# Fitting a helical minibinder to AAEL004729-PA

Our target is AAEL004729-PA, from Aedini mosquitoes, possibly a single domain of it: MNIIVFLAFLVLAVDTDKSPVDAECIDVEKNADEIRQCCDIPSPLEMENIQTCKEKYQEELGSDVPNLVACIFDCHARELGVLKDDLEIDEAKMMEYVSQTPDEDVKKLMVESAKECLKAKGEIMEKAKEHAMKCHPLAFMMTECIMHAVYSECDKLPNHWKDSEICSKVKNGAEPCE

We start from this 68-residue minibinder: MKKPFKIDDIEKIFKVLAAIFYAYFDSDKGPDKEQIEEALKKALSILKKPDPVQAQTAMKILDILIEN

This is the structural model for those sequences.
């Protein structure tokens, strides 16, 4: 065994133990507004249809926010024909809905994200059983899944990703501080 | 090496959004932009710290629901 190589290895091991982790986190609370702006892809949802469903449930559920949100999204998905009776999803209508943007790169990302979330529907339905709610939360949870998938891949569309220090940390997978 | 959507992350986002909505709907008055931003900061500080993508998702969903 070469003594010089052995000593060099020990020095590298010590250096790696000293360097890491605490320098590359994001203070999500302090930077929330900039993090919100990292991806400029607009929501696929139609605001006019949401307003009708919001008005329908606001008086009954007003301060009961989890049920209000579940019922608004359930109502909206049913108005679009995306969600049918017995919690069936019309996949063709879902794809039509998420692909309304004229931006072809965004459209492709939306469609791929919806396909991934459709594969997870069984897990979403199982998890939804843990929430006893006034309306079934499938439509809300599916919407969350799709938007999360879109925003987690948005940095692959450089025309839609903000070039800043905070957004670079998000792109590189920085964890929350504290 | 971005991962497929994790189902447990849905629950975090749902809870963050619920906390933000509680702060927002405590007022009878329409949205005040400054009050919404403060409610977002408080909700994020109360819940287990969501990663940046979870926080972004929750805030974008809130934007949909606040839109007139």

The site is mostly helical. Binder helix 1 lies against target V65, P66, K127, F140 and E144, while helix 3 runs past I35, R36, F73, M147 and Y151. Helix 2 touches the edge near target V28. Every structure and binding change here is a computational prediction, not an observation.

At each step we mutate the parent sequence, our best design so far. Mutated positions belong to the binder, and the residues they touch belong to the target.

## Helix 3 and the face of helix 1

We begin with V53I/Q56L/I61L. V53 rests on H148 and S152, Q56 touches Y151 and hydrogen-bonds to the I35 backbone, and I61 sits against F140, E144 and M147. With these mutations, predicted affinity increases, and they enter the parent sequence. I53 now reaches Y151, L56 trades the hydrogen bond for nonpolar contact with I35, and L61 adds F73. Fuller hydrophobic packing is the likely reason, though we cannot credit any one mutation.

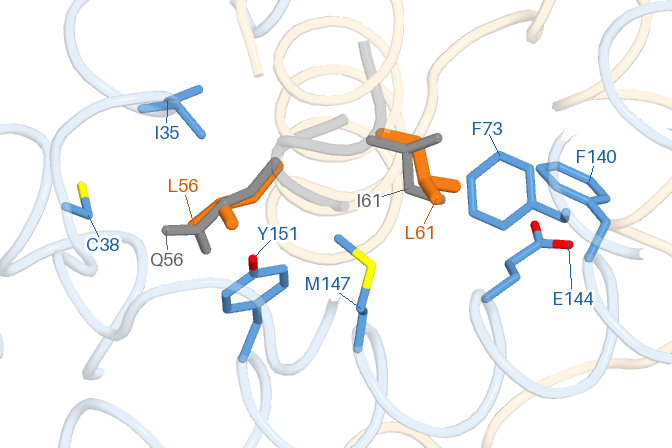
I61L and Q56L near target I35, F73, F140 and Y151, with old side chains gray, new ones orange and target residues blue. Only one of the repeated predictions is pictured each time, with dashes for its possible hydrogen bonds; the discussion ignores those that don't recur across predictions.

Next comes E11N/I66V/N68K. E11 leans on H131, while I66 and N68 only graze K54 and Q51, respectively. Modelled binding holds steady, so we keep the parent. N11 hydrogen-bonds to H131, and the other two remain peripheral, which may be why so little changes.

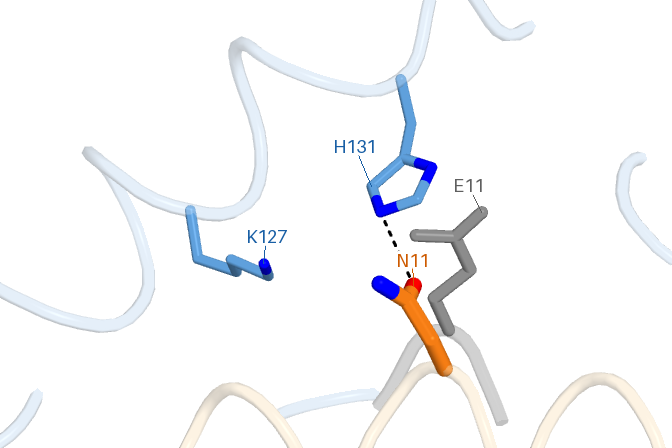
E11N beside target K127 and H131.

Let's talk about I13M, where isoleucine lies against E144. It makes no real difference to predicted binding, and we leave it behind. Methionine meets the same glutamate, so its longer chain apparently finds nothing more to hold.

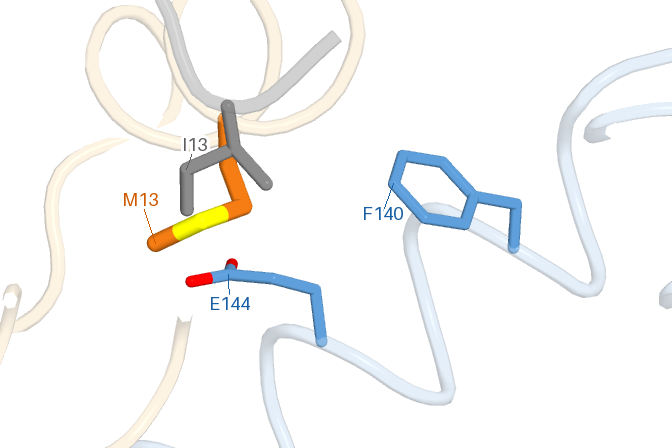
I13M with target F140 and E144.

Now take L56P, replacing the leucine that contacts I35 and Y151. Affinity will probably fall sharply, and the parent stays. The model cannot place this binder with confidence. Proline lacks a backbone amide hydrogen and offers less nonpolar reach, so it plausibly disturbs both helix 3 and its packing.

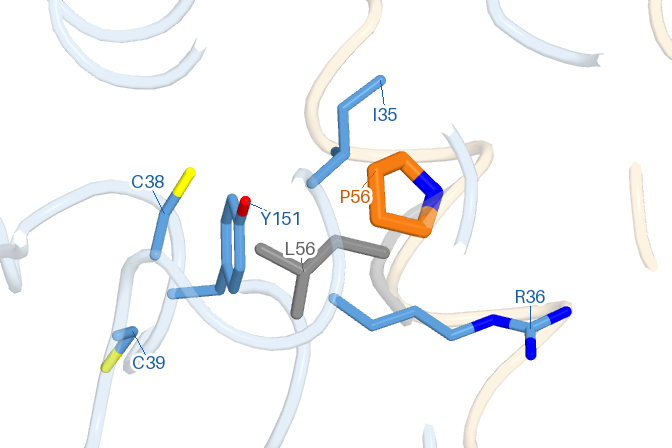
L56P near target I35, R36 and Y151.

With E11D, we return to the glutamate resting on H131. Computed binding is level with the parent, which we retain. D11 hydrogen-bonds to H131 but sits near the like charge of E130. Glutamate, asparagine and aspartate all seem acceptable here.

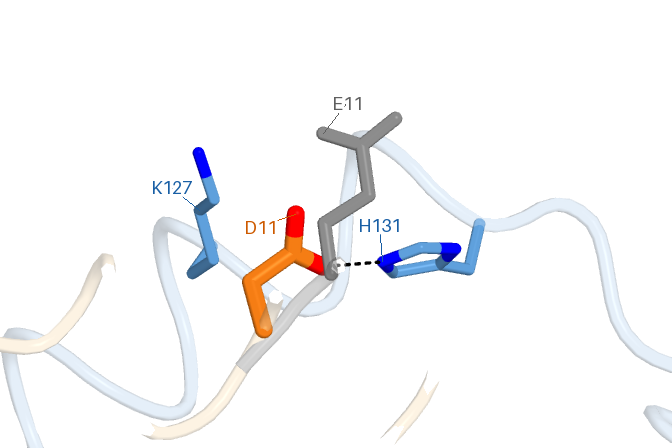
E11D by target K127 and H131, with the old binder overlaid on the new pose.

Consider I53N/D63Y. I53 contacts H148, Y151 and S152, and D63 forms a salt bridge with R36. The pair is predicted to hurt binding badly, and we discard it. No reliable pose emerges. Making a packed side chain polar could be costly, as could removing the arginine's charge partner, and this step cannot separate the two.

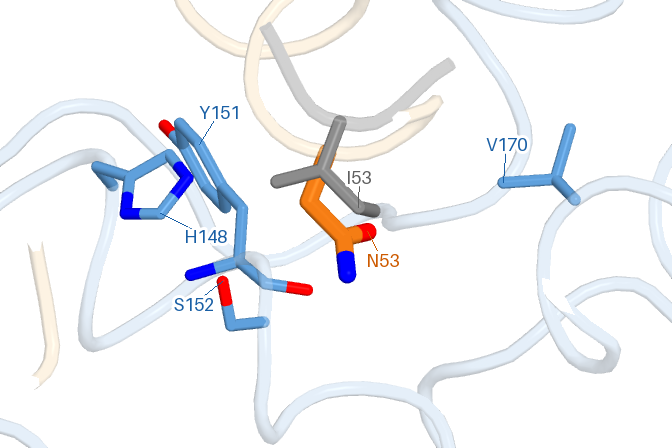
I53N among target H148, Y151, S152 and V170.

Then we have S45H/K60V/L61V. S45 just brushes E29. K60 lies on Y151 and hydrogen-bonds to the backbone of R36 and C39, while L61 nestles against F73, F140, E144 and M147. Expected affinity decreases, so the parent stands. Again the pose is uncertain. Valine cannot supply lysine's side-chain hydrogen bonds or match leucine's reach, and either shortfall might contribute.

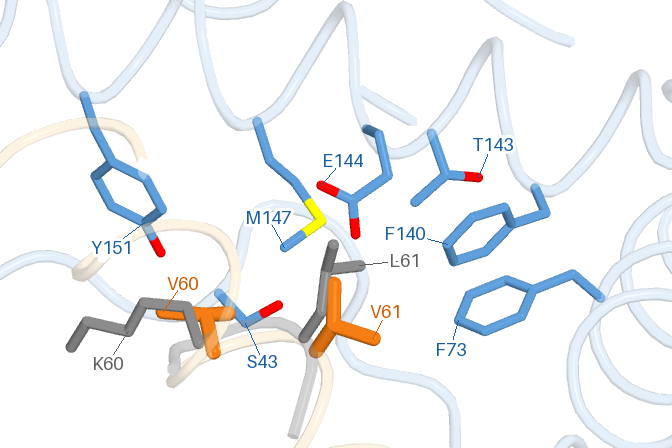
L61V and K60V near target F73, F140, M147 and Y151.

Our next mutation is L17T, at a helix 1 leucine touching F140. Predicted binding improves over the parent, and T17 is carried forward. Threonine still touches F140, but things shift elsewhere: binder F5 leaves H148 for A120 and E123, binder D9 meets H148, and binder D8 loses its salt bridge to K127. The smaller residue may let the helix settle differently, although its own contacts do not explain the gain.

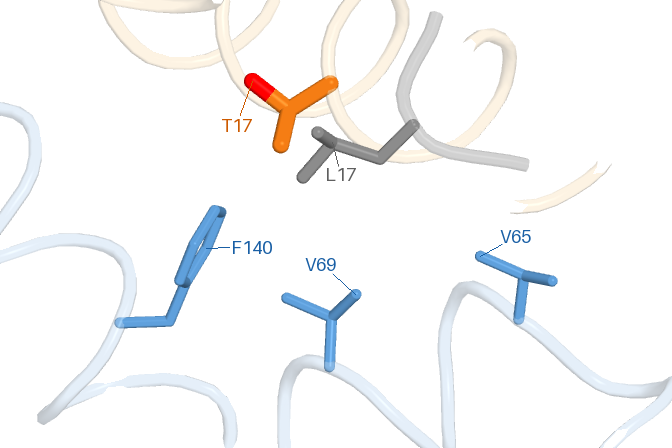
L17T with target V65, V69 and F140.

## Helix 2, the following loop and helix 3

Let's look at L44F/K49V/I53A. L44 touches E29, loop residue K49 rests on P176, and I53 now contacts Y151, S152 and V170. This combination greatly weakens predicted binding, and we drop it. There is no dependable pose to inspect. Alanine would remove much of the packing at 53, a position also changed in an earlier large loss, but neither step isolates it.

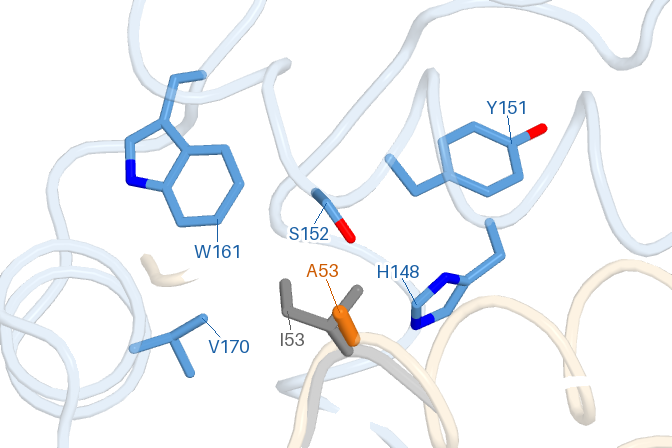
I53A amid target H148, Y151, S152, W161 and V170.

In K33E/D51T/T57V, K33 starts out salt-bridged to D33, D51 skims P176, and T57 lies against M147, H148 and Y151. Affinity will probably decrease, and the parent is unchanged. V57 keeps threonine's neighbours and T51 stays marginal, but binder E33 now faces the negative charge of target D33. Turning attraction into repulsion is a likely cause, though binder I53 also loses touch with Y151.

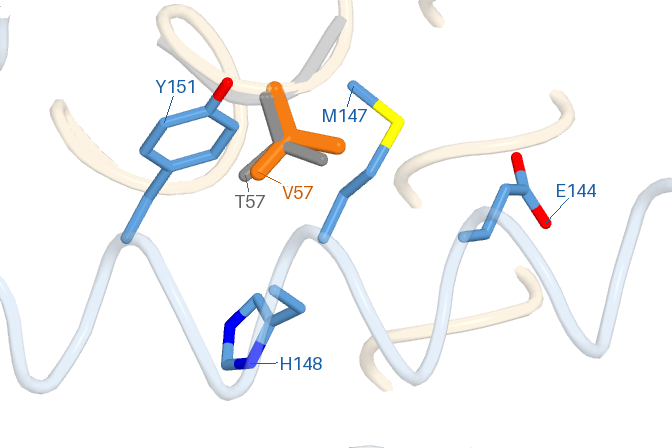
T57V against target E144, M147, H148 and Y151.

## Helix 1 around F140, and the E29 edge

We move to I7P/I10L/F14M. I7 contacts E123, I124 and K127, and I10 contacts M141, E144 and C145. F14 lies on M133 and F140, with a backbone hydrogen bond to E144. Modelled binding deteriorates, so we keep the parent. P7 retains only E123, L10 exchanges C145 for I124, and M14 exchanges M133 for M141. Proline's lost packing is a reasonable suspect, though all three changed together.

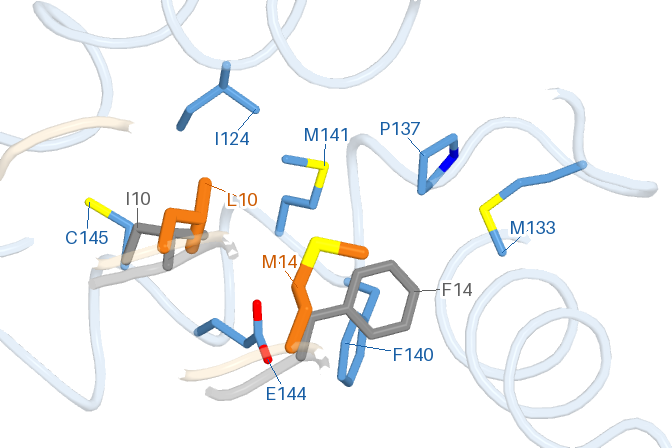
F14M and I10L near target I124, M133, F140, M141 and E144.

How about L44T/K49R, with L44 on E29 and K49 on P176? It leaves predicted binding about where it was, and is not adopted. T44 hydrogen-bonds to E29, and R49 forms a salt bridge with it while keeping P176. Such polar contacts may only repay the cost of displacing water.

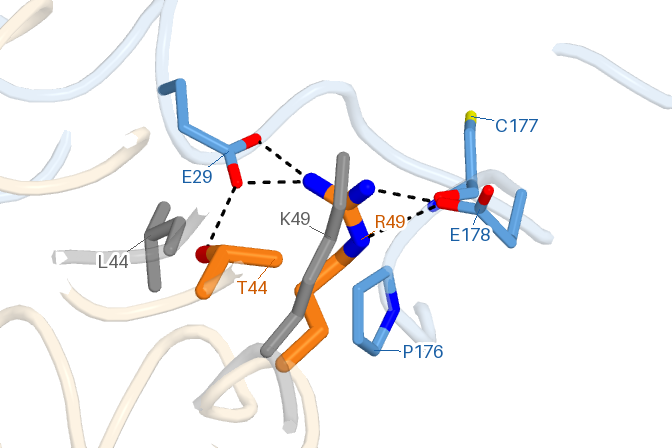
K49R and L44T with target E29, P176, C177 and E178.

Now for F14M/A18I. F14 still lies on M133 and F140, while little A18 hardly reaches V65 and P66. Here affinity is expected to increase, and both mutations join the parent. I18 makes firm contact with V65 and P66, and binder Y22 also meets P66. M14 touches H131 and F140 and preserves the backbone hydrogen bond to E144. Filling the space at 18 is an appealing explanation, but methionine may share the credit.

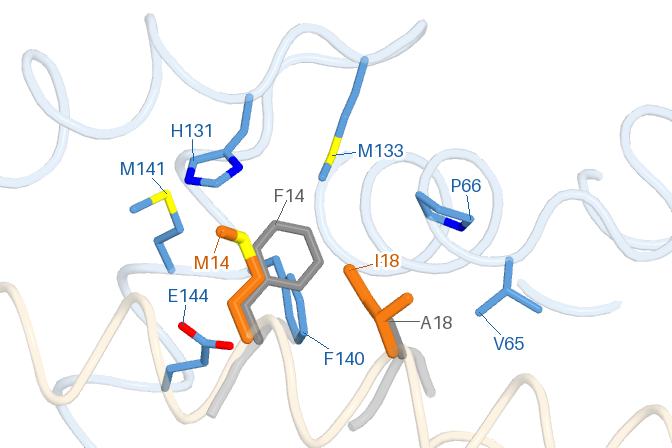
F14M and A18I beside target V65, P66, H131 and F140.

M14I then changes that methionine, with its H131 and F140 contacts and its backbone bond to E144. Computed binding deteriorates severely, so M14 stays. Isoleucine touches F140, M141 and E144, but the hydrogen bond and the H131 contact disappear. Phenylalanine and methionine both allow that bond, and neither branches next to the backbone as isoleucine does. We can infer that shape matters here as well as hydrophobicity.

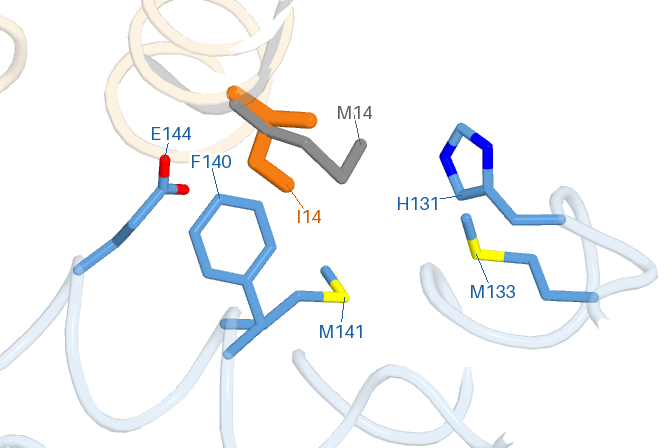
M14I among target H131, M133, F140, M141 and E144.

Let's turn to I10L/L44F. I10 sits against M141, E144 and C145, and L44 against E29. The pair helps predicted binding and becomes part of the parent. L10 exchanges M141 for I124, while the larger F44 spans V28 and E29, so better packing at either site could be responsible. Both mutations appeared earlier in losing combinations, which suggests their companions caused those losses.

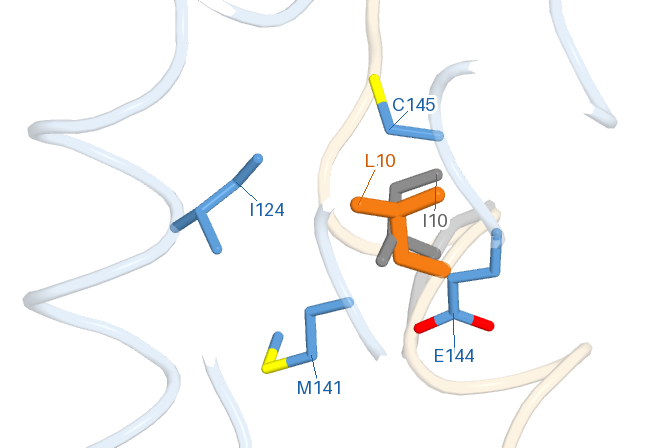
I10L with target I124, M141, E144 and C145.

## The loops and the M147 patch

Take F5P/P31D/L47M, all in loops. F5 contacts A120, E123, I124 and C145, whereas P31 and L47 have no lasting target partners. Affinity will probably stay put, and so does the parent. P5 touches E116 and C145, and the other two still make no stable contact. Losing the ring costs surprisingly little, perhaps because the loop can adjust: binder K2 now reaches S113.

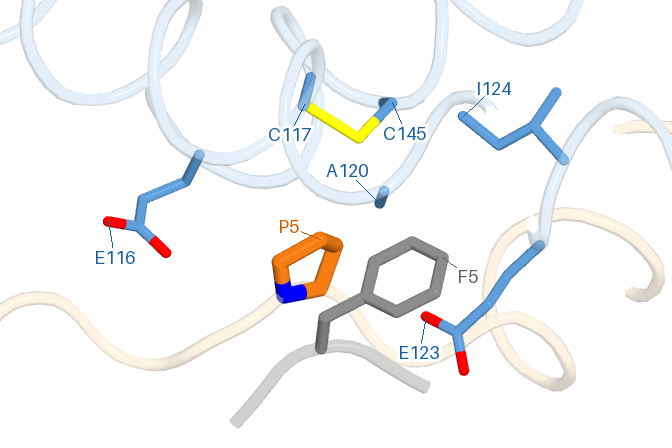
F5P near target E116, A120, E123, I124 and C145.

Here is T57V on its own, at the threonine facing M147, H148 and Y151. Predicted binding holds steady, and we keep T57. The similarly shaped valine has the same partners, so the hydroxyl seems dispensable. That points to K33E or D51T for the earlier loss, although the parent has changed since.

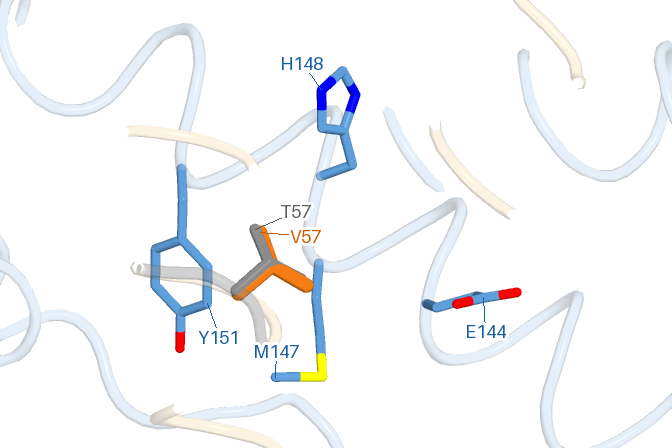
T57V alongside target E144, M147, H148 and Y151.

## The design and its site

Our best design carries I10L/F14M/L17T/A18I/L44F/V53I/Q56L/I61L. It is predicted to bind far better than the starting design, with a confidently modelled interface.

Its sequence is: MKKPFKIDDLEKIMKVTIAIFYAYFDSDKGPDKEQIEEALKKAFSILKKPDPIQALTAMKLLDILIEN

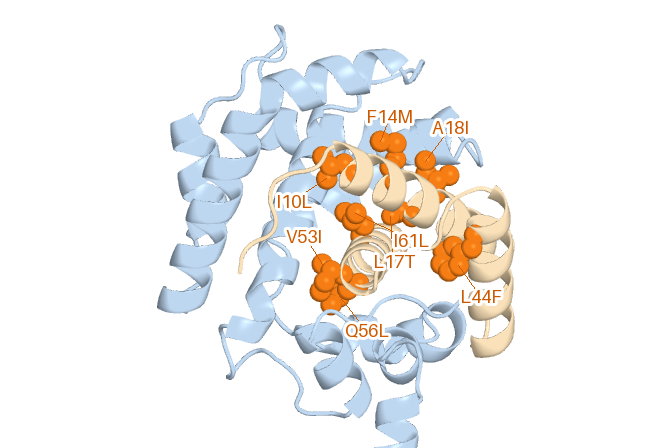
The final complex, with the target pale blue, the binder pale orange and side chains that differ from the start as orange spheres.

So what does this target want? The predictions favor close nonpolar packing from two helices. On helix 3, that means binder I53 and L56 around target Y151, and L61 against F73, F140 and M147, with threonine or valine at 57. They also favor retaining binder K60, which hydrogen-bonds to the target backbone, and D63, which pairs with R36, though neither was tested alone.

On helix 1, the favored arrangement has I7 and L10 against target I124, methionine at 14 and a small threonine at 17 by F140, and isoleucine at 18 on V65 and P66. On helix 2, F44 covers target V28 and E29. Binder positions 11 and 13 and the loop at 5 appear more forgiving, and extra polar contacts to E29 bring no clear predicted gain.

The predictions argue most directly against proline at 56 and isoleucine at 14. More tentatively, since these changes came in groups, they disfavor proline at 7, alanine or asparagine at 53, valine at 60 or 61, and a negative charge facing target D33.